# Side-chain replacements in a minibinder against pyridoxal phosphate homeostasis protein

An aspartate stands out at this site, a negative charge at the end of a mostly hydrophobic stretch of loop. It belongs to the target, pyridoxal phosphate homeostasis protein from Actinomycetota, and the binder is a helical minibinder of 63 residues. All structures and outcomes here are computed predictions, and none has been tested at the bench.

Target sequence: MIDAKEVADRVAHVRSEISNAGGSEVSLIAVTKSFGIDALRAAAAAGCEGVGENYAQELLEKVRDGLALIDVHFIGALQSNKVRSLAGHVALWQSVDRESVVDELGRRAPGASILIQVDTTQEPSKGGVAPELLDALRMRAESAGLIVKGLMTIGPTNGSPQDCEKSFEILRRLVNEHGLSVCSMGMSADYRIAVACGSTMVRVGSGLFGDRVRVSP

Starting binder: MTRADLEALLRRNQDRLRNAQTTYAKAIDGRTAGNYTDQDRADYLESASILQKRIAAIREALA

Modelled complex:
Amino acid sequence: MIDAKEVADRVAHVRSEISNAGGSEVSLIAVTKSFGIDALRAAAAAGCEGVGENYAQELLEKVRDGLALIDVHFIGALQSNKVRSLAGHVALWQSVDRESVVDELGRRAPGASILIQVDTTQEPSKGGVAPELLDALRMRAESAGLIVKGLMTIGPTNGSPQDCEKSFEILRRLVNEHGLSVCSMGMSADYRIAVACGSTMVRVGSGLFGDRVRVSP
Amino acid sequence: MTRADLEALLRRNQDRLRNAQTTYAKAIDGRTAGNYTDQDRADYLESASILQKRIAAIREALA
């Protein structure tokens, strides 16, 4: 059960942490997977810039069941066969990392805004295009009529602060080199490091909503 | 959410609606309809319907 006042307090805390890390105008995306429409409404009331959804069917059920006045980003592993049903509901596709997804988006969601997910950790399970292949994928996306707003990465699993910094500095450099504006990196455990490295957009779930059965540690 | 935030949200949803309507037009145009299924057409109509409701709700919030 989502407590809107508690979410607002947690958003204020995260905003303070972003400021302390040197961030300004950093977008806060509330990760709402495994919660209902009330989490999206709480994020909207708290002033988050968007919500992030990981799973196509869950997103569709939420947008069919109710309304929340907030942009929805798709941040999970995107299968090309799910693009059709999600088109029109997704304000920013953050996890675009291969040609088949680019081509399907161009066909089903012309003019869509995307981030290209870049592999900055070389961990096989995280996805993302190799940095050396980024330019080719970006050109394909633009030729398909998509708007490339920036890049996204997921930091290392159980990485040291130095490991996180290395990953985030790679993405920040690529965003700059390509003249892009959105640098989406940083989640509940590492957003302070990401902001210090120049993130413009963080994706926070447990820091805003806690766990469903969580008791105070 | 500020009034400026709601106005920006409105503009983004209006753009998405135009995109959904343009895609639907291609999905029913005799020259391009063969590239789409009946499910595609239904999905684009549903998306447009949801977007129209969101736009109305945003306008109400701005009133």

At the start, binder helix 1 pairs R12 and R16 with that aspartate, target D71, and rests L9 against target L69 and I70. On helix 2, binder D40 and D43 form salt bridges with target R84. Each candidate is built on and compared with the baseline, the best design so far.

## Candidate 1: R54I

R54I, in helix 2, is predicted to be beneficial. The arginine hydrogen-bonds to the backbone of target A68 and I70, whereas isoleucine only grazes target L67 and L69. A nonpolar side chain may suit this leucine-rich loop well enough to offset the lost bonds. R54I enters the baseline.

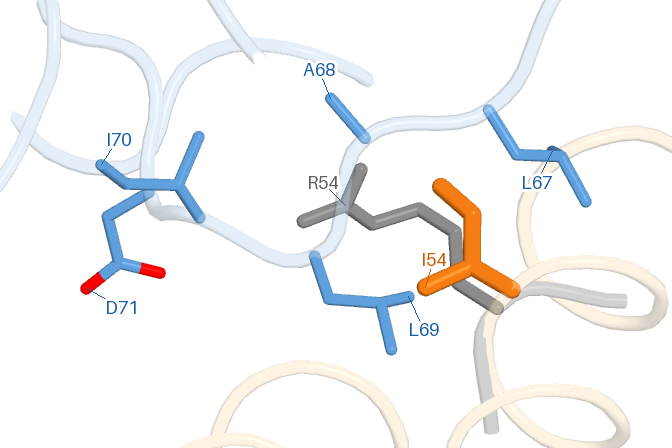
R54I beside target residues L67 to D71, with the old side chain gray, the new one orange and the target blue. Each close-up shows one of several predicted models, with close polar atoms joined by dashes; the description keeps to bonds found in a majority of the models.

## Candidate 2: D43L and S47G

Together, D43L and S47G in helix 2 make a far poorer predicted binder. In the baseline, D43 lies against target R84 and S85 and pairs with the arginine, while S47 hydrogen-bonds to target H89. The candidate cannot be placed reliably on the target. Lost polar contacts or a helix loosened by glycine could be responsible.

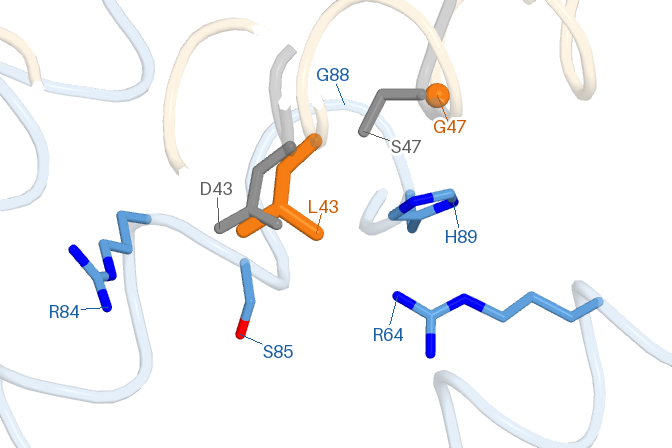
D43L and S47G with target R64, R84, S85, G88 and H89.

## Candidate 3: R16V

The helix 1 replacement R16V is predicted to be strongly deleterious. Arginine forms a salt bridge with target D71 and leans on target A91, while valine meets only target G88. The position probably needs a long reach and a polar tip.

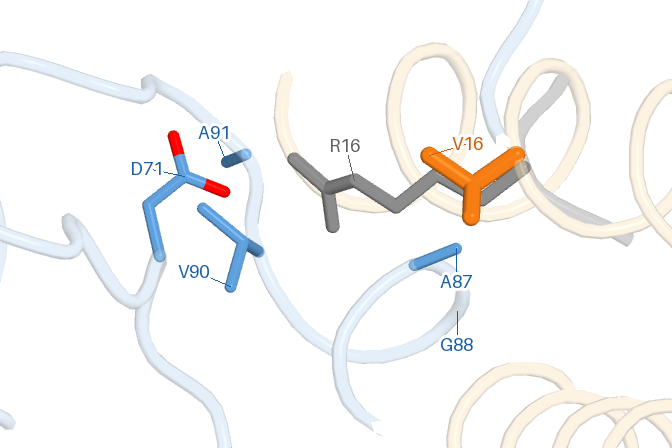
R16V among target D71, G88, V90 and A91.

## Candidate 4: R16K and N35Q

Combining R16K with N35Q gives a much poorer predicted binder. Lysine keeps the charge but loses the bridge to target D71, merely skimming target G88 to A91. In the binder's loop, a backbone hydrogen bond from N35 to target R107 gives way to faint contact between Q35 and target R108. Charge alone may not suffice at position 16, though either replacement could cause the drop.

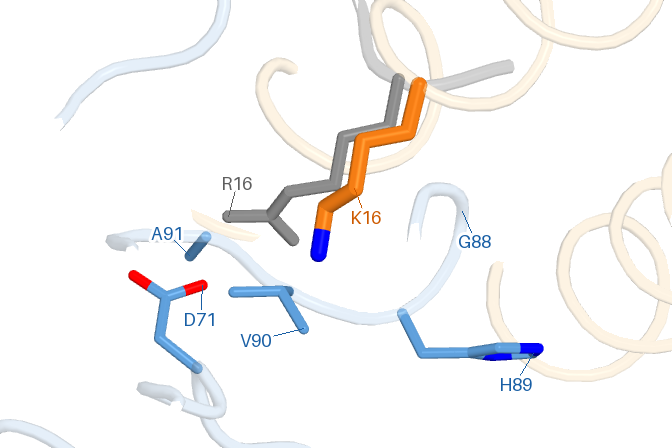
R16K with target D71 and G88 to A91.

## Candidate 5: L6I

L6I is predicted to be deleterious. This helix 1 leucine just reaches target L69, and isoleucine keeps no consistent contact. So small a contact explains little; the lower helix propensity of a β-branched residue may contribute.

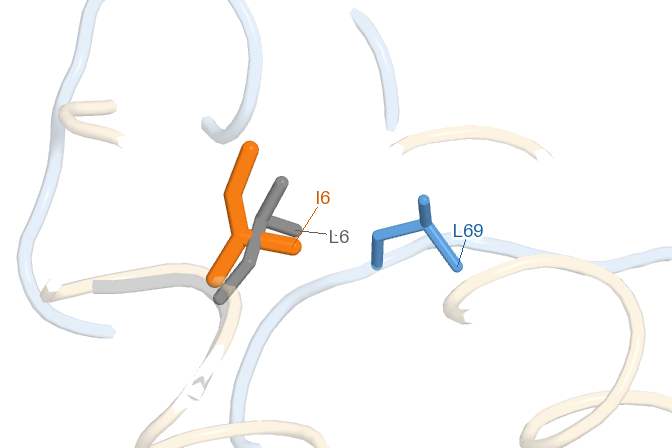
L6I near target L69.

## Candidate 6: A57E

With A57E in helix 2, the design is a poorer predicted binder. Alanine lightly touches target L67 and L69. Glutamate presses against target L69, and binder I54 settles onto target L67. The closer fit does not pay, perhaps because it puts a bulky, charged group beside leucines.

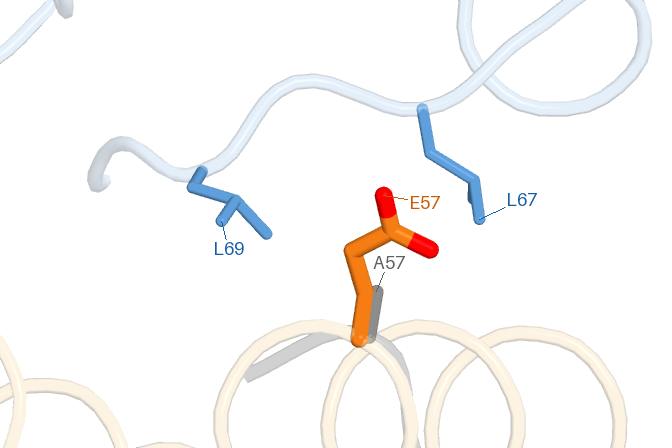
A57E beside target L67 and L69.

## Candidate 7: R12Y and R16V

The pair R12Y and R16V is predicted to be highly deleterious. Both helix 1 arginines bridge to target D71 in the baseline, and without them no trustworthy binding arrangement emerges. R16V is already very costly alone, so the tyrosine's share is unclear.

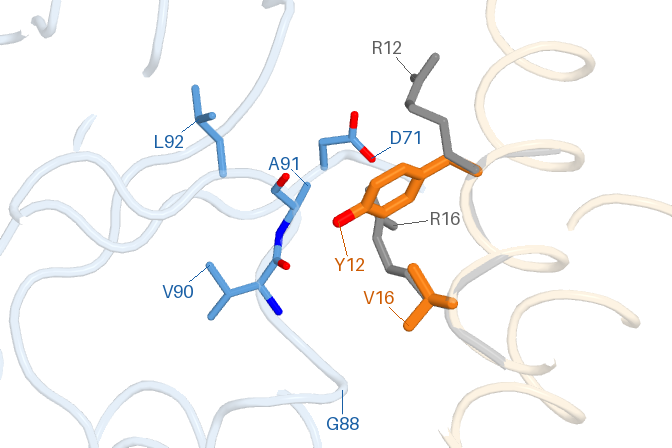
R12Y and R16V, overlaid on the earlier design's pose, with target D71, G88, V90, A91 and L92.

## Candidate 8: D43E

D43E yields a poorer predicted binder. Either acid at this helix 2 position lies against target R84 and S85 and forms a salt bridge with the arginine, so the contacts do not explain the difference.

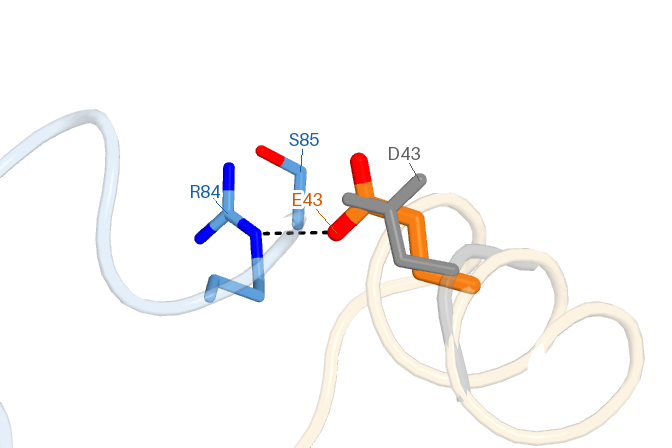
D43E with target R84 and S85.

## Candidate 9: M1I

At the binder's N-terminus, M1I is predicted to be deleterious. Both side chains only brush target L69, but binder I58 loses its hold on that leucine. The cost may therefore be indirect.

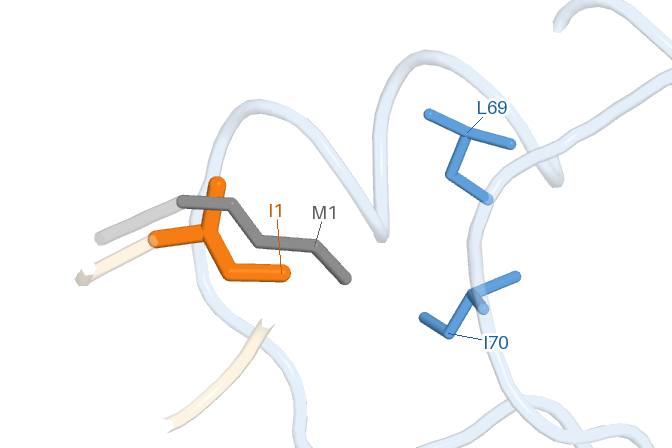
M1I near target L69 and I70.

## Candidate 10: A57G

A57G makes a far better predicted binder. Glycine, like alanine, has only glancing contact with target L67 and L69, but the binder shifts on the target. Binder R16 trades its bridge to target D71 for hydrogen bonds to the backbone of target G88 and V90. Binder M1 gains a main-chain hydrogen bond with target A45, and binder D40 leaves target R84.

Removing the methyl group may give helix 2 room to reseat, which would fit the poorer result with glutamate here. A57G joins R54I in the baseline.

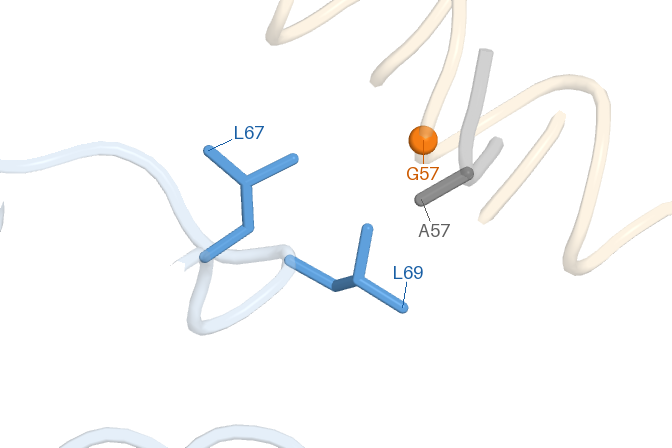
A57G beside target L67 and L69.

## Candidate 11: A20F and I28T

A20F with I28T, both in helix 1, is predicted to be beneficial. Alanine has no lasting contact, whereas phenylalanine covers target A87, A109 and P110, a nonpolar patch suited to a flat ring. Position 28 has no steady partner before or after. Elsewhere, binder I54 closes onto target L67, and binder M1 loses its bond to target A45.

The ring is a plausible source of the gain, but neither replacement is tested alone. Both are carried forward.

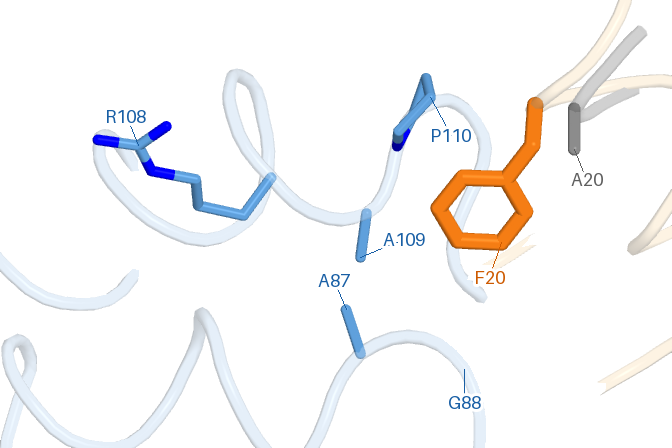
A20F with target A87, G88, R108, A109 and P110.

## Candidate 12: M1R

M1R is predicted to be neutral. Methionine skims target A44, A45 and L69, while arginine rests on target A44 and hydrogen-bonds to the backbone of target L69. Binder I54 loses its packing against target L67, which may cancel the gain. The baseline keeps M1.

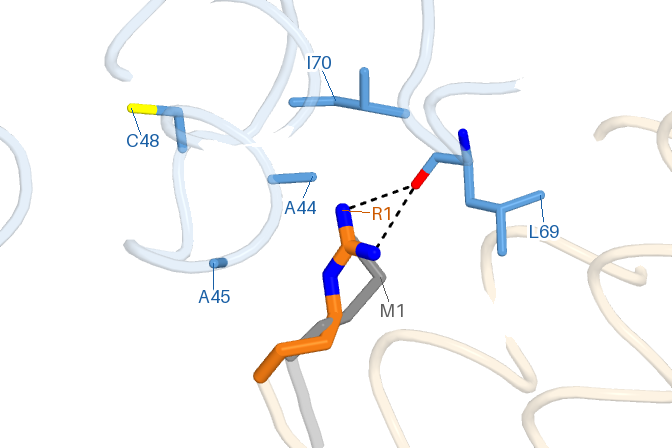
M1R with target A44, A45, C48, L69 and I70.

## Candidate 13: T22A

T22A leaves predicted binding about the same. Neither side chain at this helix 1 position engages the target consistently, and the replacement is not kept.

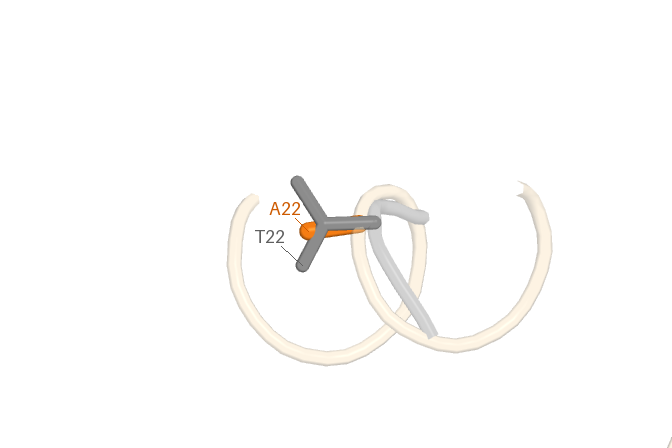
T22A, with no target residue close enough to draw.

## Candidate 14: F20L and S47D

A far poorer predicted binder results from F20L with S47D. Leucine retains target P110 but not target A87 or A109, and binder N19 loses its hydrogen bond to the proline's backbone. On helix 2, S47 grazes target A87 and G88, whereas D47 forms a salt bridge with target R84. Reduced coverage of the nonpolar patch may outweigh that bridge, or the added acid may itself be costly.

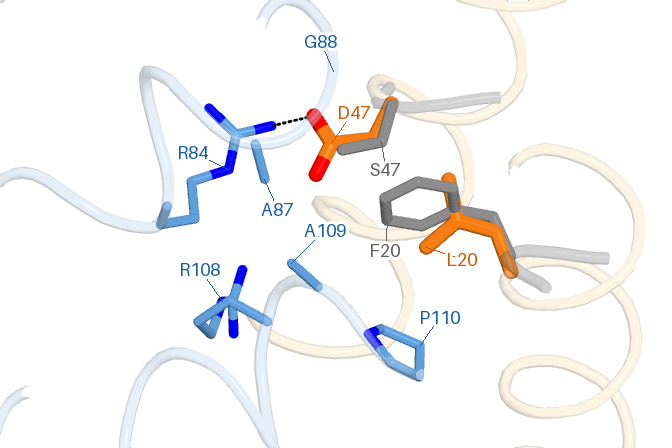
F20L and S47D with target R84, A87, A109 and P110.

## Candidate 15: T37Q

T37Q, in the binder's loop, is predicted to be strongly deleterious. Threonine has marginal contact with target R107, and glutamine has none that persists. The binder moves, bringing its F20, D40 and D43 against target G88, R84 and S85, respectively. Meanwhile, binder L9 loses its packing on target D71, and binder R16 loses its bonds to the backbone of target G88 and V90. Threonine may help set the start of helix 2, and with it the binder's placement.

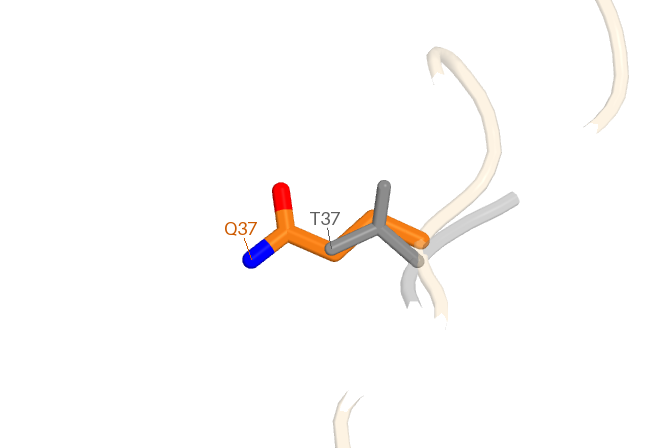
T37Q, with the old binder overlaid on the new pose and no target residue near enough to draw.

## Candidate 16: M1Q and I54T

Taken together, M1Q and I54T are predicted to be neutral. Where methionine makes only light contact, Q1 sits against target A44 and hydrogen-bonds with the backbone of target A45 and L69. T54 meets target L67, as isoleucine does. Binder R16 returns to target D71 at the expense of its bonds to target G88 and V90. Gains and losses appear to balance, and the baseline stands.

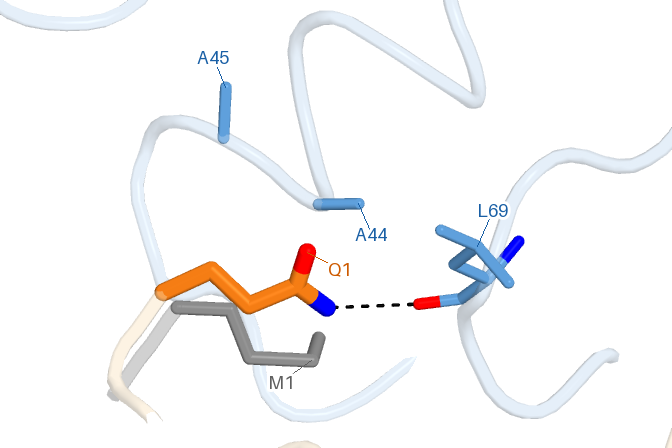
M1Q with target A44, A45 and L69.

## Candidate 17: D40N

D40N in helix 2 gives a poorer predicted binder. Aspartate forms salt bridges with target R107 and R108, while asparagine scarcely reaches the latter. Binder N19 and Y44 lose their hydrogen bonds to the target backbone, and binder F20 comes off target A87. New contacts, from binder N13 to target D71 and binder T23 to target G111, do not compensate. The side chains are similar in size, so the missing charge is the likely cause.

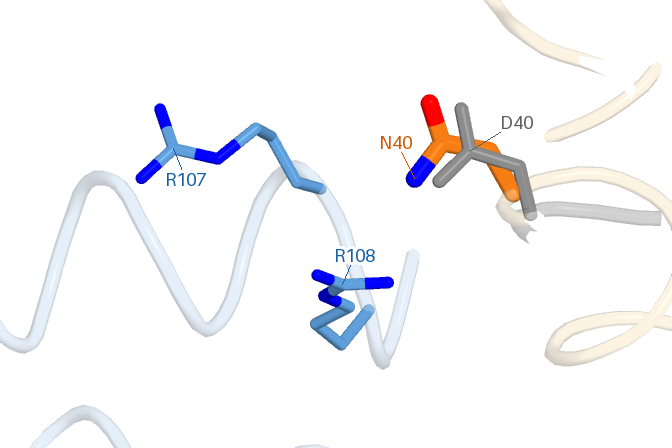
D40N with target R107 and R108.

## Candidate 18: L9I

The prediction for L9I in helix 1 is neutral. Leucine fits against target L69, I70 and D71, and isoleucine touches the same residues more lightly. A looser hydrophobic contact seems tolerable, but the baseline keeps L9.

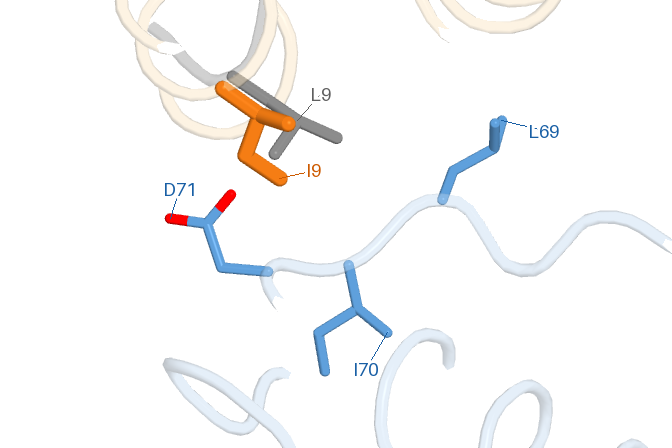
L9I beside target L69, I70 and D71.

## The resulting design

Candidate 11 is the best overall, carrying A20F, I28T, R54I and A57G. It is a far better predicted binder than the starting design, and its interface is modelled with confidence.

Final binder: MTRADLEALLRRNQDRLRNFQTTYAKATDGRTAGNYTDQDRADYLESASILQKIIAGIREALA

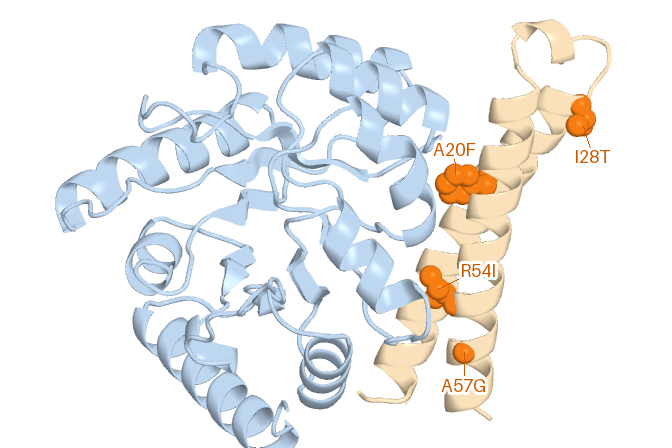
The final complex, with the target pale blue, the binder pale orange and side chains that differ from the start as orange spheres.

## What this target wants from a binder

On binder helix 1, the predictions favor arginines at 12 and 16, with R12 pairing with target D71 and R16 reaching the backbone of target G88 and V90. An aliphatic residue at binder position 9 covers target L69 and I70. Binder N19, F20, T23 and Y44 gather around target P110, and a large aromatic seems best at 20, although that position is only ever changed alongside another.

On helix 2, the predictions favor aspartates at 40 and 43, facing target R84, R107 and R108, while binder I50 lies against target G88 and H89. Near target L67 and L69, they prefer an uncharged residue at binder position 54 and glycine at 57.

They disfavor shortening binder R16, neutralizing D40, lengthening D43 and putting glutamate at 57. Sparse contact does not make a binder position free to change: M1I, L6I and especially T37Q all weaken predicted binding.